User: I have a minibinder of 89 residues designed against an ABM domain-containing protein from Gammaproteobacteria.

Target sequence: MIRVLIERHIAESLEVAYETRSRKVLQNAVAAPGFISGEALSNRNDPNNRFILSNWSSVSHWDRWYRSKERKELMAELIPMMDREEIITILEQNGS

Starting design: NPIESLAKVFEGMTPEEQASLIKNIAKYYIRGIGDIDEESAKKQIKALFRSAEKKKEVKEILEELKKKYNSEVDKKVFKFIDRVIKEAQ

The two are predicted to dock like this:
Amino acid sequence: MIRVLIERHIAESLEVAYETRSRKVLQNAVAAPGFISGEALSNRNDPNNRFILSNWSSVSHWDRWYRSKERKELMAELIPMMDREEIITILEQNGS
Amino acid sequence: NPIESLAKVFEGMTPEEQASLIKNIAKYYIRGIGDIDEESAKKQIKALFRSAEKKKEVKEILEELKKKYNSEVDKKVFKFIDRVIKEAQ
Repeated sequence: MIRVLIERHIAESLEVAYETRSRKVLQNAVAAPGFISGEALSNRNDPNNRFILSNWSSVSHWDRWYRSKERKELMAELIPMMDREEIITILEQNGS
Repeated sequence: NPIESLAKVFEGMTPEEQASLIKNIAKYYIRGIGDIDEESAKKQIKALFRSAEKKKEVKEILEELKKKYNSEVDKKVFKFIDRVIKEAQ
């Protein structure tokens, strides 16, 4: 089991457009093979700084979702709502 | 079609949101984010601007944003936007 941290920053004035589209991406991720759980978080001091923290069965399951046509198509509408590239960090438990 | 999908989203936006989206697309090109090339950025901004119902308001808000965002990168962004919008008119 692995954890994936996605960091994003919403462009000024595009918060509603981001929320609508990011919800669609998460809804489709929930249905993807290997998805376990996920949550959407905000930086308390910069509400446009957003995070998705998710758990996946394996790196291979995550990679398949990440590179999928489904994700690519959904992200095409979401990316223009962010003012920088998302940062993706794949995390494993210490002592593995 | 990504351009067609984004045009429908853009149509439902306020002029403030529309200006911010145009600025953000131009920023992606200028910053080299997401492998967007110049032709693609120009085509997308032209299509979006041409679809705006309140073009004058969008241009006015872009001028306001130019005053707010004045770094060297921002200057390149707004110079690019000004050129592309002039071509779209």

How does the design sit on the target?

Expert: The structures and binding changes all come from computational prediction, not measurement. Binder helix 2 supplies much of the interface. Its Glu16 and Ser20 meet the target loop from Glu12 to Leu14, Leu21 rests on target Pro80, and Asn24 and Tyr28 hydrogen-bond to the target backbone between Ile79 and Met82.

Binder Ser5, Leu6, Val9, Met13 and Ile33 touch target Glu77, Pro80, Arg21, Met81 and Glu85, respectively, while binder Lys68 and Tyr69 hold target Glu12. This design is the reference until a mutant improves on it.

User: What does Glu17→Asp in helix 2 do?

Expert: It is predicted to impair binding severely. Binder Glu17 only grazes target Ser13 and Leu14, yet with the shorter Asp the binder cannot be placed reliably. Such light contacts do not explain the loss.

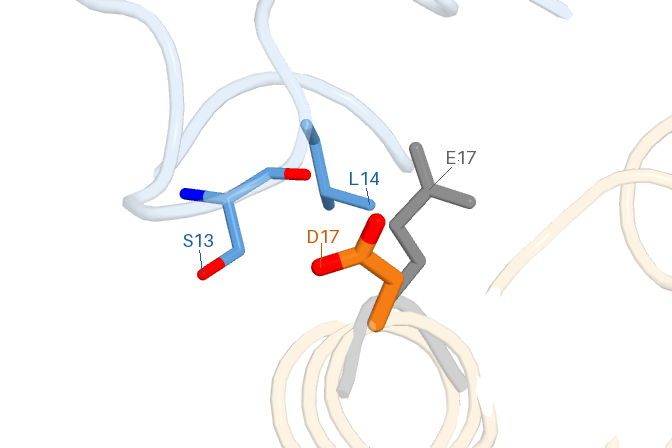
Binder Glu17→Asp beside target Ser13 and Leu14, with the old side chain gray, the new one orange and target residues blue. In every panel, a dashed line is a polar contact in that particular model; the discussion ignores those that don't recur across predictions.

User: And Met13→Leu, in the loop before that helix?

Expert: Computed binding is about unchanged, so Met stays. Binder Met13 lies against target Met81, whereas Leu just brushes target Ala17, and binder Ser5 loses its packing against target Glu77. Those contacts seem dispensable here.

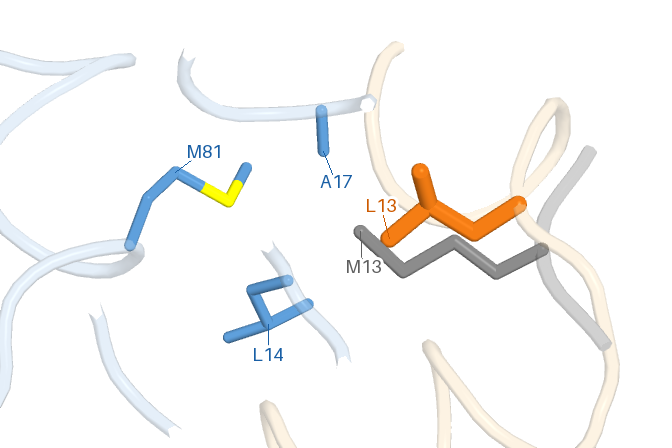
Binder Met13→Leu with target Leu14, Ala17 and Met81.

User: How about Asn24→Ile in helix 2?

Expert: Computed binding goes down sharply. The amide of binder Asn24 hydrogen-bonds to the backbone of target Pro80 and Met82. Ile has no polar side-chain group to do that, which may be why the mutant has no dependable modelled position.

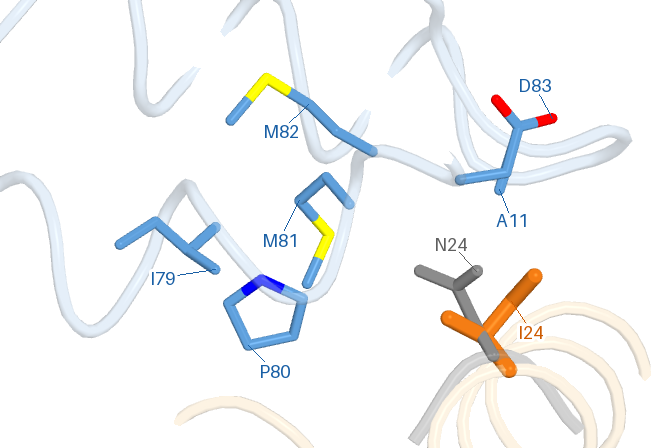
Binder Asn24→Ile with target Ala11 and Ile79 through Asp83.

User: What if Met13→Val and Asn24→Phe come together?

Expert: This mutant is predicted to bind far more weakly, and its placement is uncertain. Phe cannot make Asn's hydrogen bonds, and Val may be too short to reach target Met81. The previous mutant casts suspicion on position 24, but neither substitution is isolated.

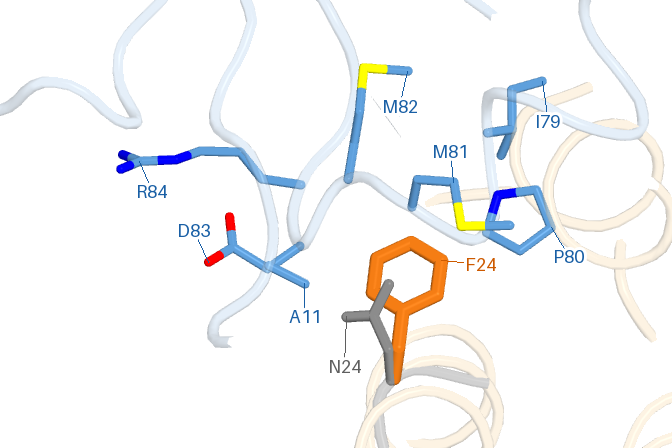
Binder Asn24→Phe, laid onto the earlier design's pose, with target Ala11 and Ile79 through Arg84.

User: What about Glu16→Arg, early in helix 2?

Expert: It is predicted to improve binding, and this mutant becomes the reference. Arg keeps Glu's contact with target Ser13 but gives up the hydrogen bond. A positive charge may suit a loop carrying target Glu12, though no new salt bridge appears.

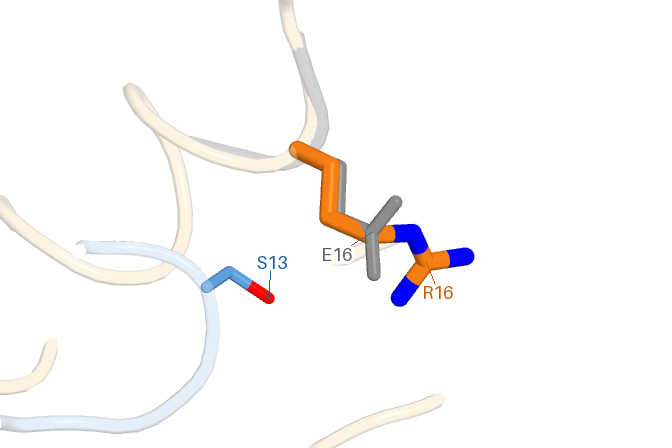
Binder Glu16→Arg beside target Ser13.

User: Does binder Ile81→Val in helix 5 matter?

Expert: Predicted binding stays much the same, and the reference stands. Neither side chain has a lasting contact with the target, so the missing carbon probably matters little.

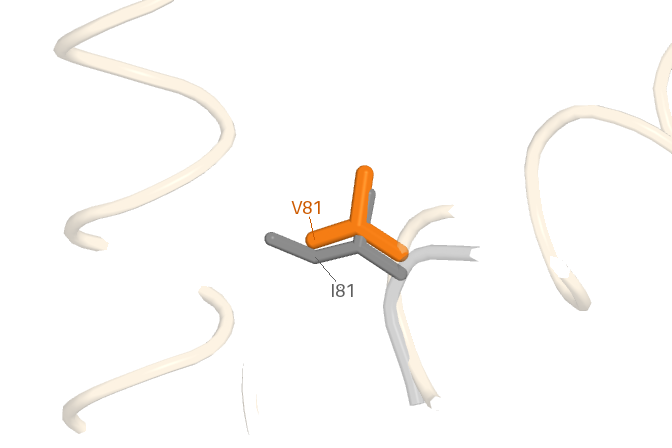
Binder Ile81→Val, with no target residue near enough to draw.

User: How do Ser20→Ala and Tyr28→Trp fare together in helix 2?

Expert: Computed binding goes up, and both join Arg16 in the reference. Binder Ala20 stays against target Leu14 but loses Ser's hydrogen bond to the target Glu12 backbone. Binder Trp28 keeps the bond to the target Met82 backbone and loses the one to Ile79. It still covers target Ile79, and reaches Arg84 and Glu85 in place of Asp83.

Binder Asn24 and Tyr69 also stop packing against target Asp83 and Glu12, respectively. The broader ring may outweigh these losses, and Ala favors helices, but neither substitution can be credited alone.

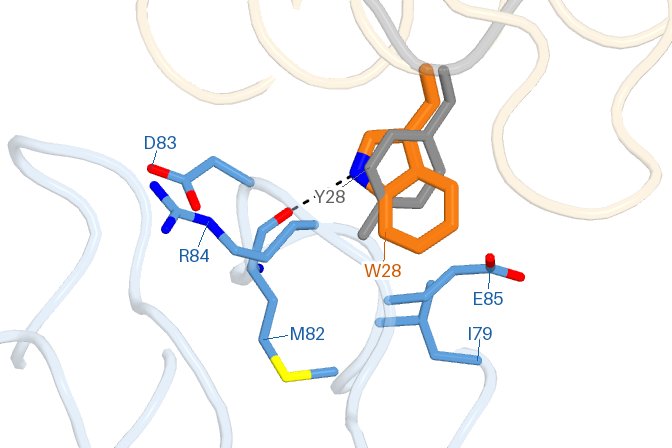
Binder Tyr28→Trp with target Ile79 and Met82 through Glu85.

User: And Pro2→Ala in helix 1?

Expert: Computed binding hardly moves, so Pro remains. Binder Pro2 rests against target Ala76, which the replacement only skims, suggesting that this contact contributes little.

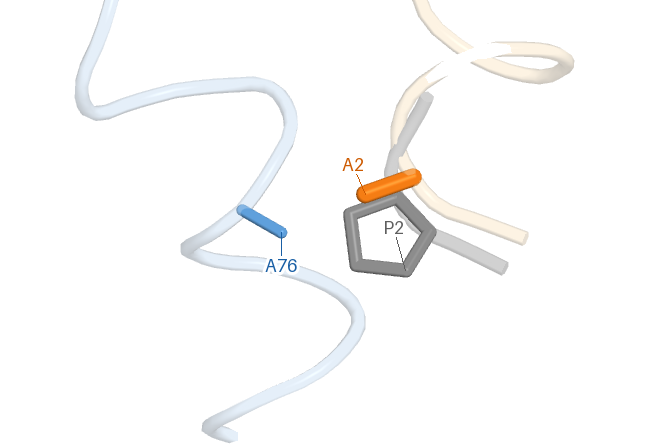
Binder Pro2→Ala beside target Ala76.

User: What happens with Glu17→Lys?

Expert: The mutant is predicted to bind much more weakly. Both side chains merely brush target Ser13, Leu14 and Val16, so the contacts offer no explanation. Since Asp also fares badly, charge alone is unlikely to be the reason.

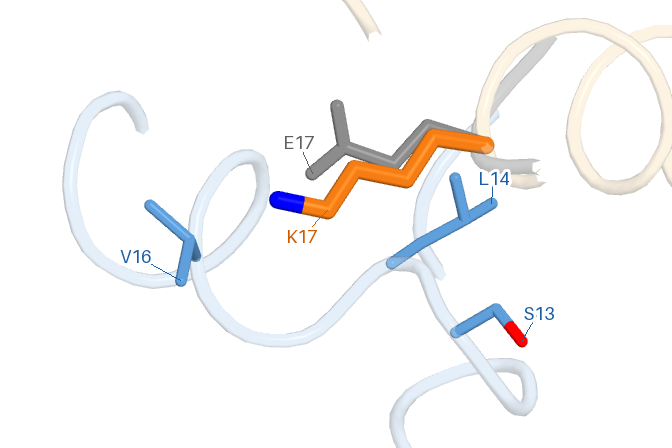
Binder Glu17→Lys with target Ser13, Leu14 and Val16.

User: And Leu21→Trp in helix 2?

Expert: Computed binding goes down steeply. Binder Leu21 touches target Leu14 and Pro80, while Trp meets Pro80 and Met81. Binder Ser5 and Leu6 lose their packing against target Glu77 and Pro80, suggesting that the bulky ring displaces helix 1. A new backbone hydrogen bond from binder Gly34 to target Glu85 does not compensate.

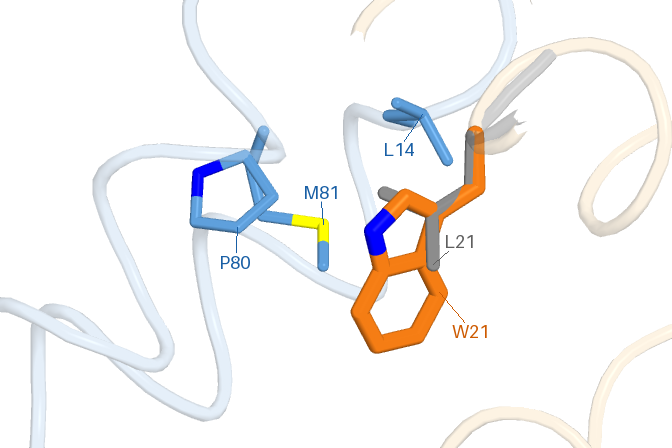
Binder Leu21→Trp with target Leu14, Pro80 and Met81.

User: What does Ala20→Asn do?

Expert: It is predicted to impair binding. Asn trades Ala's contact with target Leu14 for contacts with Glu12 and Ser13, including a hydrogen bond to Ser13. A close fit against Leu14 appears to be worth more than that bond.

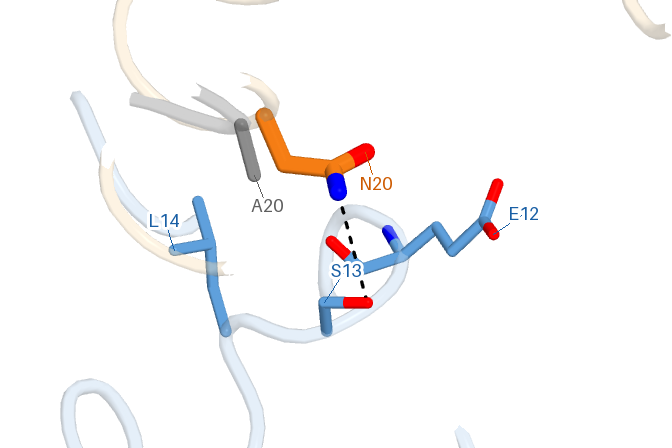
Binder Ala20→Asn with target Glu12, Ser13 and Leu14.

User: How about Asn24→Met?

Expert: Much weaker binding is predicted. Met keeps the contact with target Ala11 and adds Asp83, but the bonds to the Pro80 and Met82 backbone vanish, and binder Leu21 leaves target Leu14. Even a flexible nonpolar chain seems unable to replace the amide.

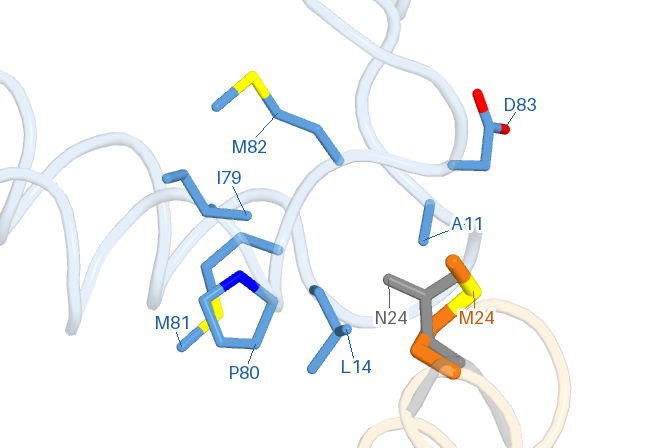
Binder Asn24→Met with target Ala11, Leu14 and Ile79 through Asp83.

User: What about Arg16→Tyr with Leu21→Ile?

Expert: Together they are predicted to impair binding. Tyr loses Arg's faint contact with target Ser13. Ile keeps target Leu14 but swaps Pro80 for Met81, and binder Ser5 loses a hydrogen bond to target Glu77. The lost charge, the altered branching or both could be responsible.

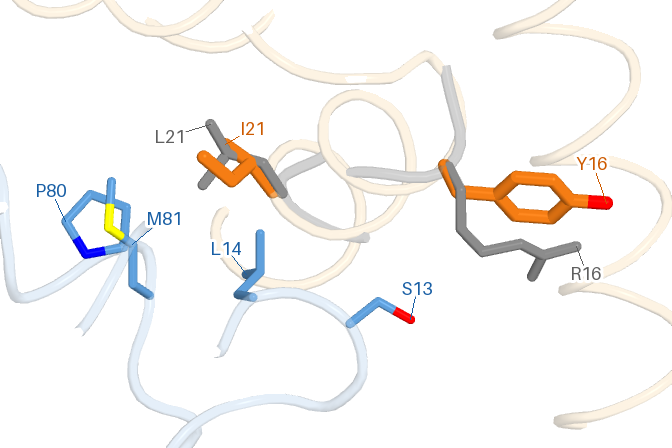
Binder Arg16→Tyr and Leu21→Ile with target Ser13, Leu14, Pro80 and Met81.

User: And Pro2→Ile?

Expert: Predicted binding holds level, and the reference is kept. Ile lies against target Ala76 as Pro does, again suggesting a tolerant position.

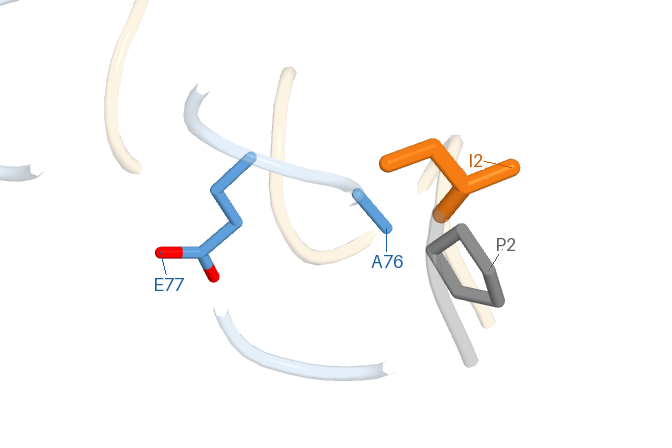
Binder Pro2→Ile with target Ala76 and Glu77.

User: How does Ala20→Lys fare?

Expert: Computed binding goes down by a wide margin. Lys retains target Leu14 and adds Glu12 and Ser13, but binder Asn24 loses target Ala11. The long chain may crowd this target loop.

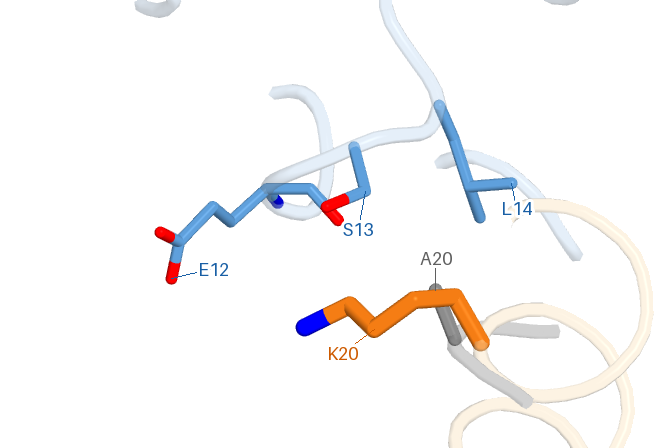
Binder Ala20→Lys with target Glu12, Ser13 and Leu14.

User: What about Lys59→Leu in helix 4?

Expert: The mutant is predicted to bind about as tightly, so Lys stays. Neither residue steadily touches the target, and a new contact between binder Val9 and target Glu77 brings no evident benefit.

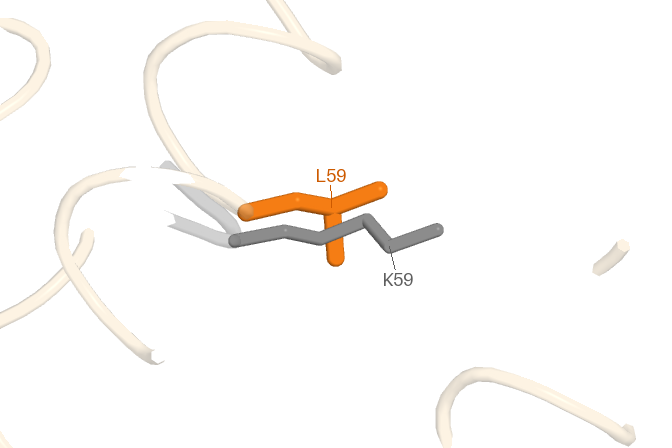
Binder Lys59→Leu, with no target residue close enough to show.

User: And Gln44→Thr in helix 3?

Expert: This mutant is predicted to bind more tightly and becomes the reference. Neither Gln nor Thr keeps contact with the target. Binder Val9 gains target Glu77, but that also happens with Lys59→Leu, so the contacts leave the gain unexplained.

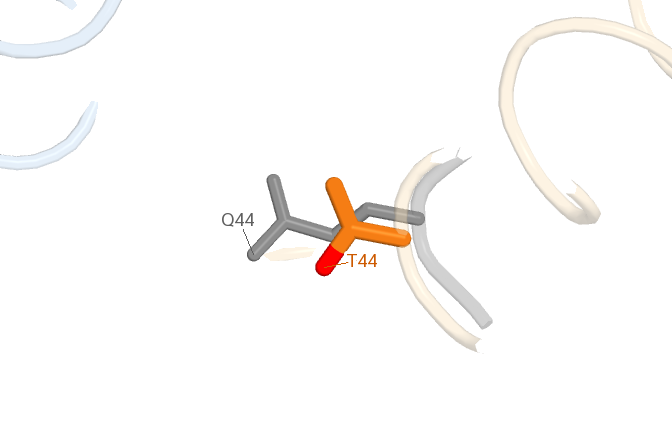
Binder Gln44→Thr, with no target residue near enough to draw.

User: What does Ala20→Leu do?

Expert: It is predicted to impair binding greatly. Leu meets target Ser13 instead of Leu14, and binder Leu21 loses Leu14 too. As with Asn and Lys, the side chain is probably too large for the space.

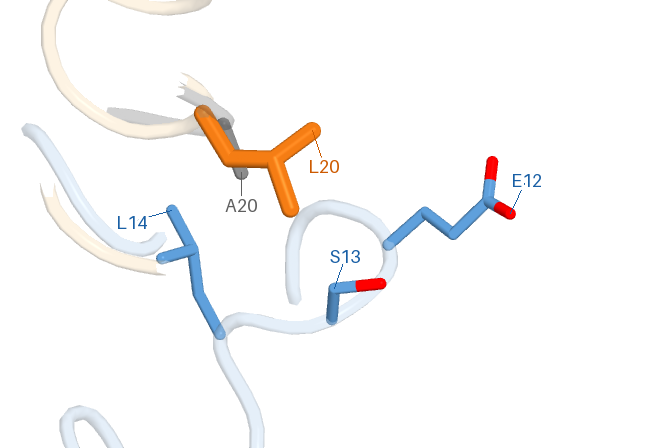
Binder Ala20→Leu with target Glu12, Ser13 and Leu14.

User: Which design comes out best overall?

Expert: The reference carrying Glu16→Arg, Ser20→Ala, Tyr28→Trp and Gln44→Thr. It is predicted to bind far more tightly than the start, and its interface is modelled with confidence.

Final design: NPIESLAKVFEGMTPREQAALIKNIAKWYIRGIGDIDEESAKKTIKALFRSAEKKKEVKEILEELKKKYNSEVDKKVFKFIDRVIKEAQ

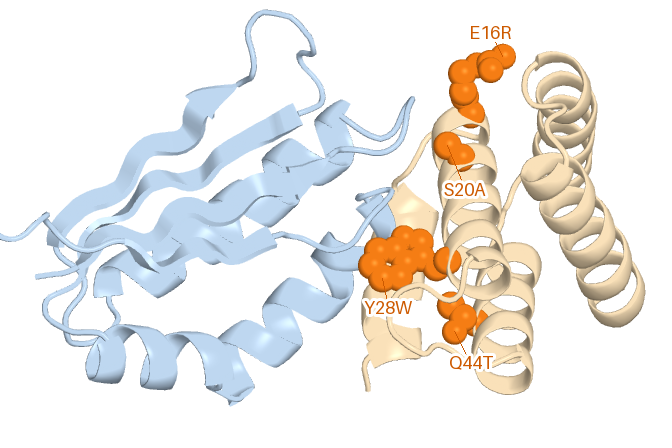
The final complex, with the target pale blue, the binder pale orange and side chains that differ from the start as orange spheres.

User: So what does this target want from a binder?

Expert: The predictions favor a helix that fits closely against target Leu14 and Pro80 while hydrogen-bonding to the target backbone at Pro80 and Met82. On the binder, that means a small residue at 20, Leu at 21 and the Asn amide at 24. Trp28, favored together with Ala20, adds a broad ring that can also donate a hydrogen bond. They also favor binder Arg16 over Glu, Thr44 over Gln, and keeping Glu17, for reasons the contacts do not settle.

Around this core, binder helix 1 covers target Arg21, Glu77 and Pro80, while binder Lys68 and Tyr69 give target Glu12 a salt bridge and a hydrogen bond, though no mutant alters those two. Binder positions 2, 13, 59 and 81 tolerate the single substitutions tried. The predictions argue against large side chains at 20, a bulky ring at 21, nonpolar residues at 24, and Asp or Lys at 17.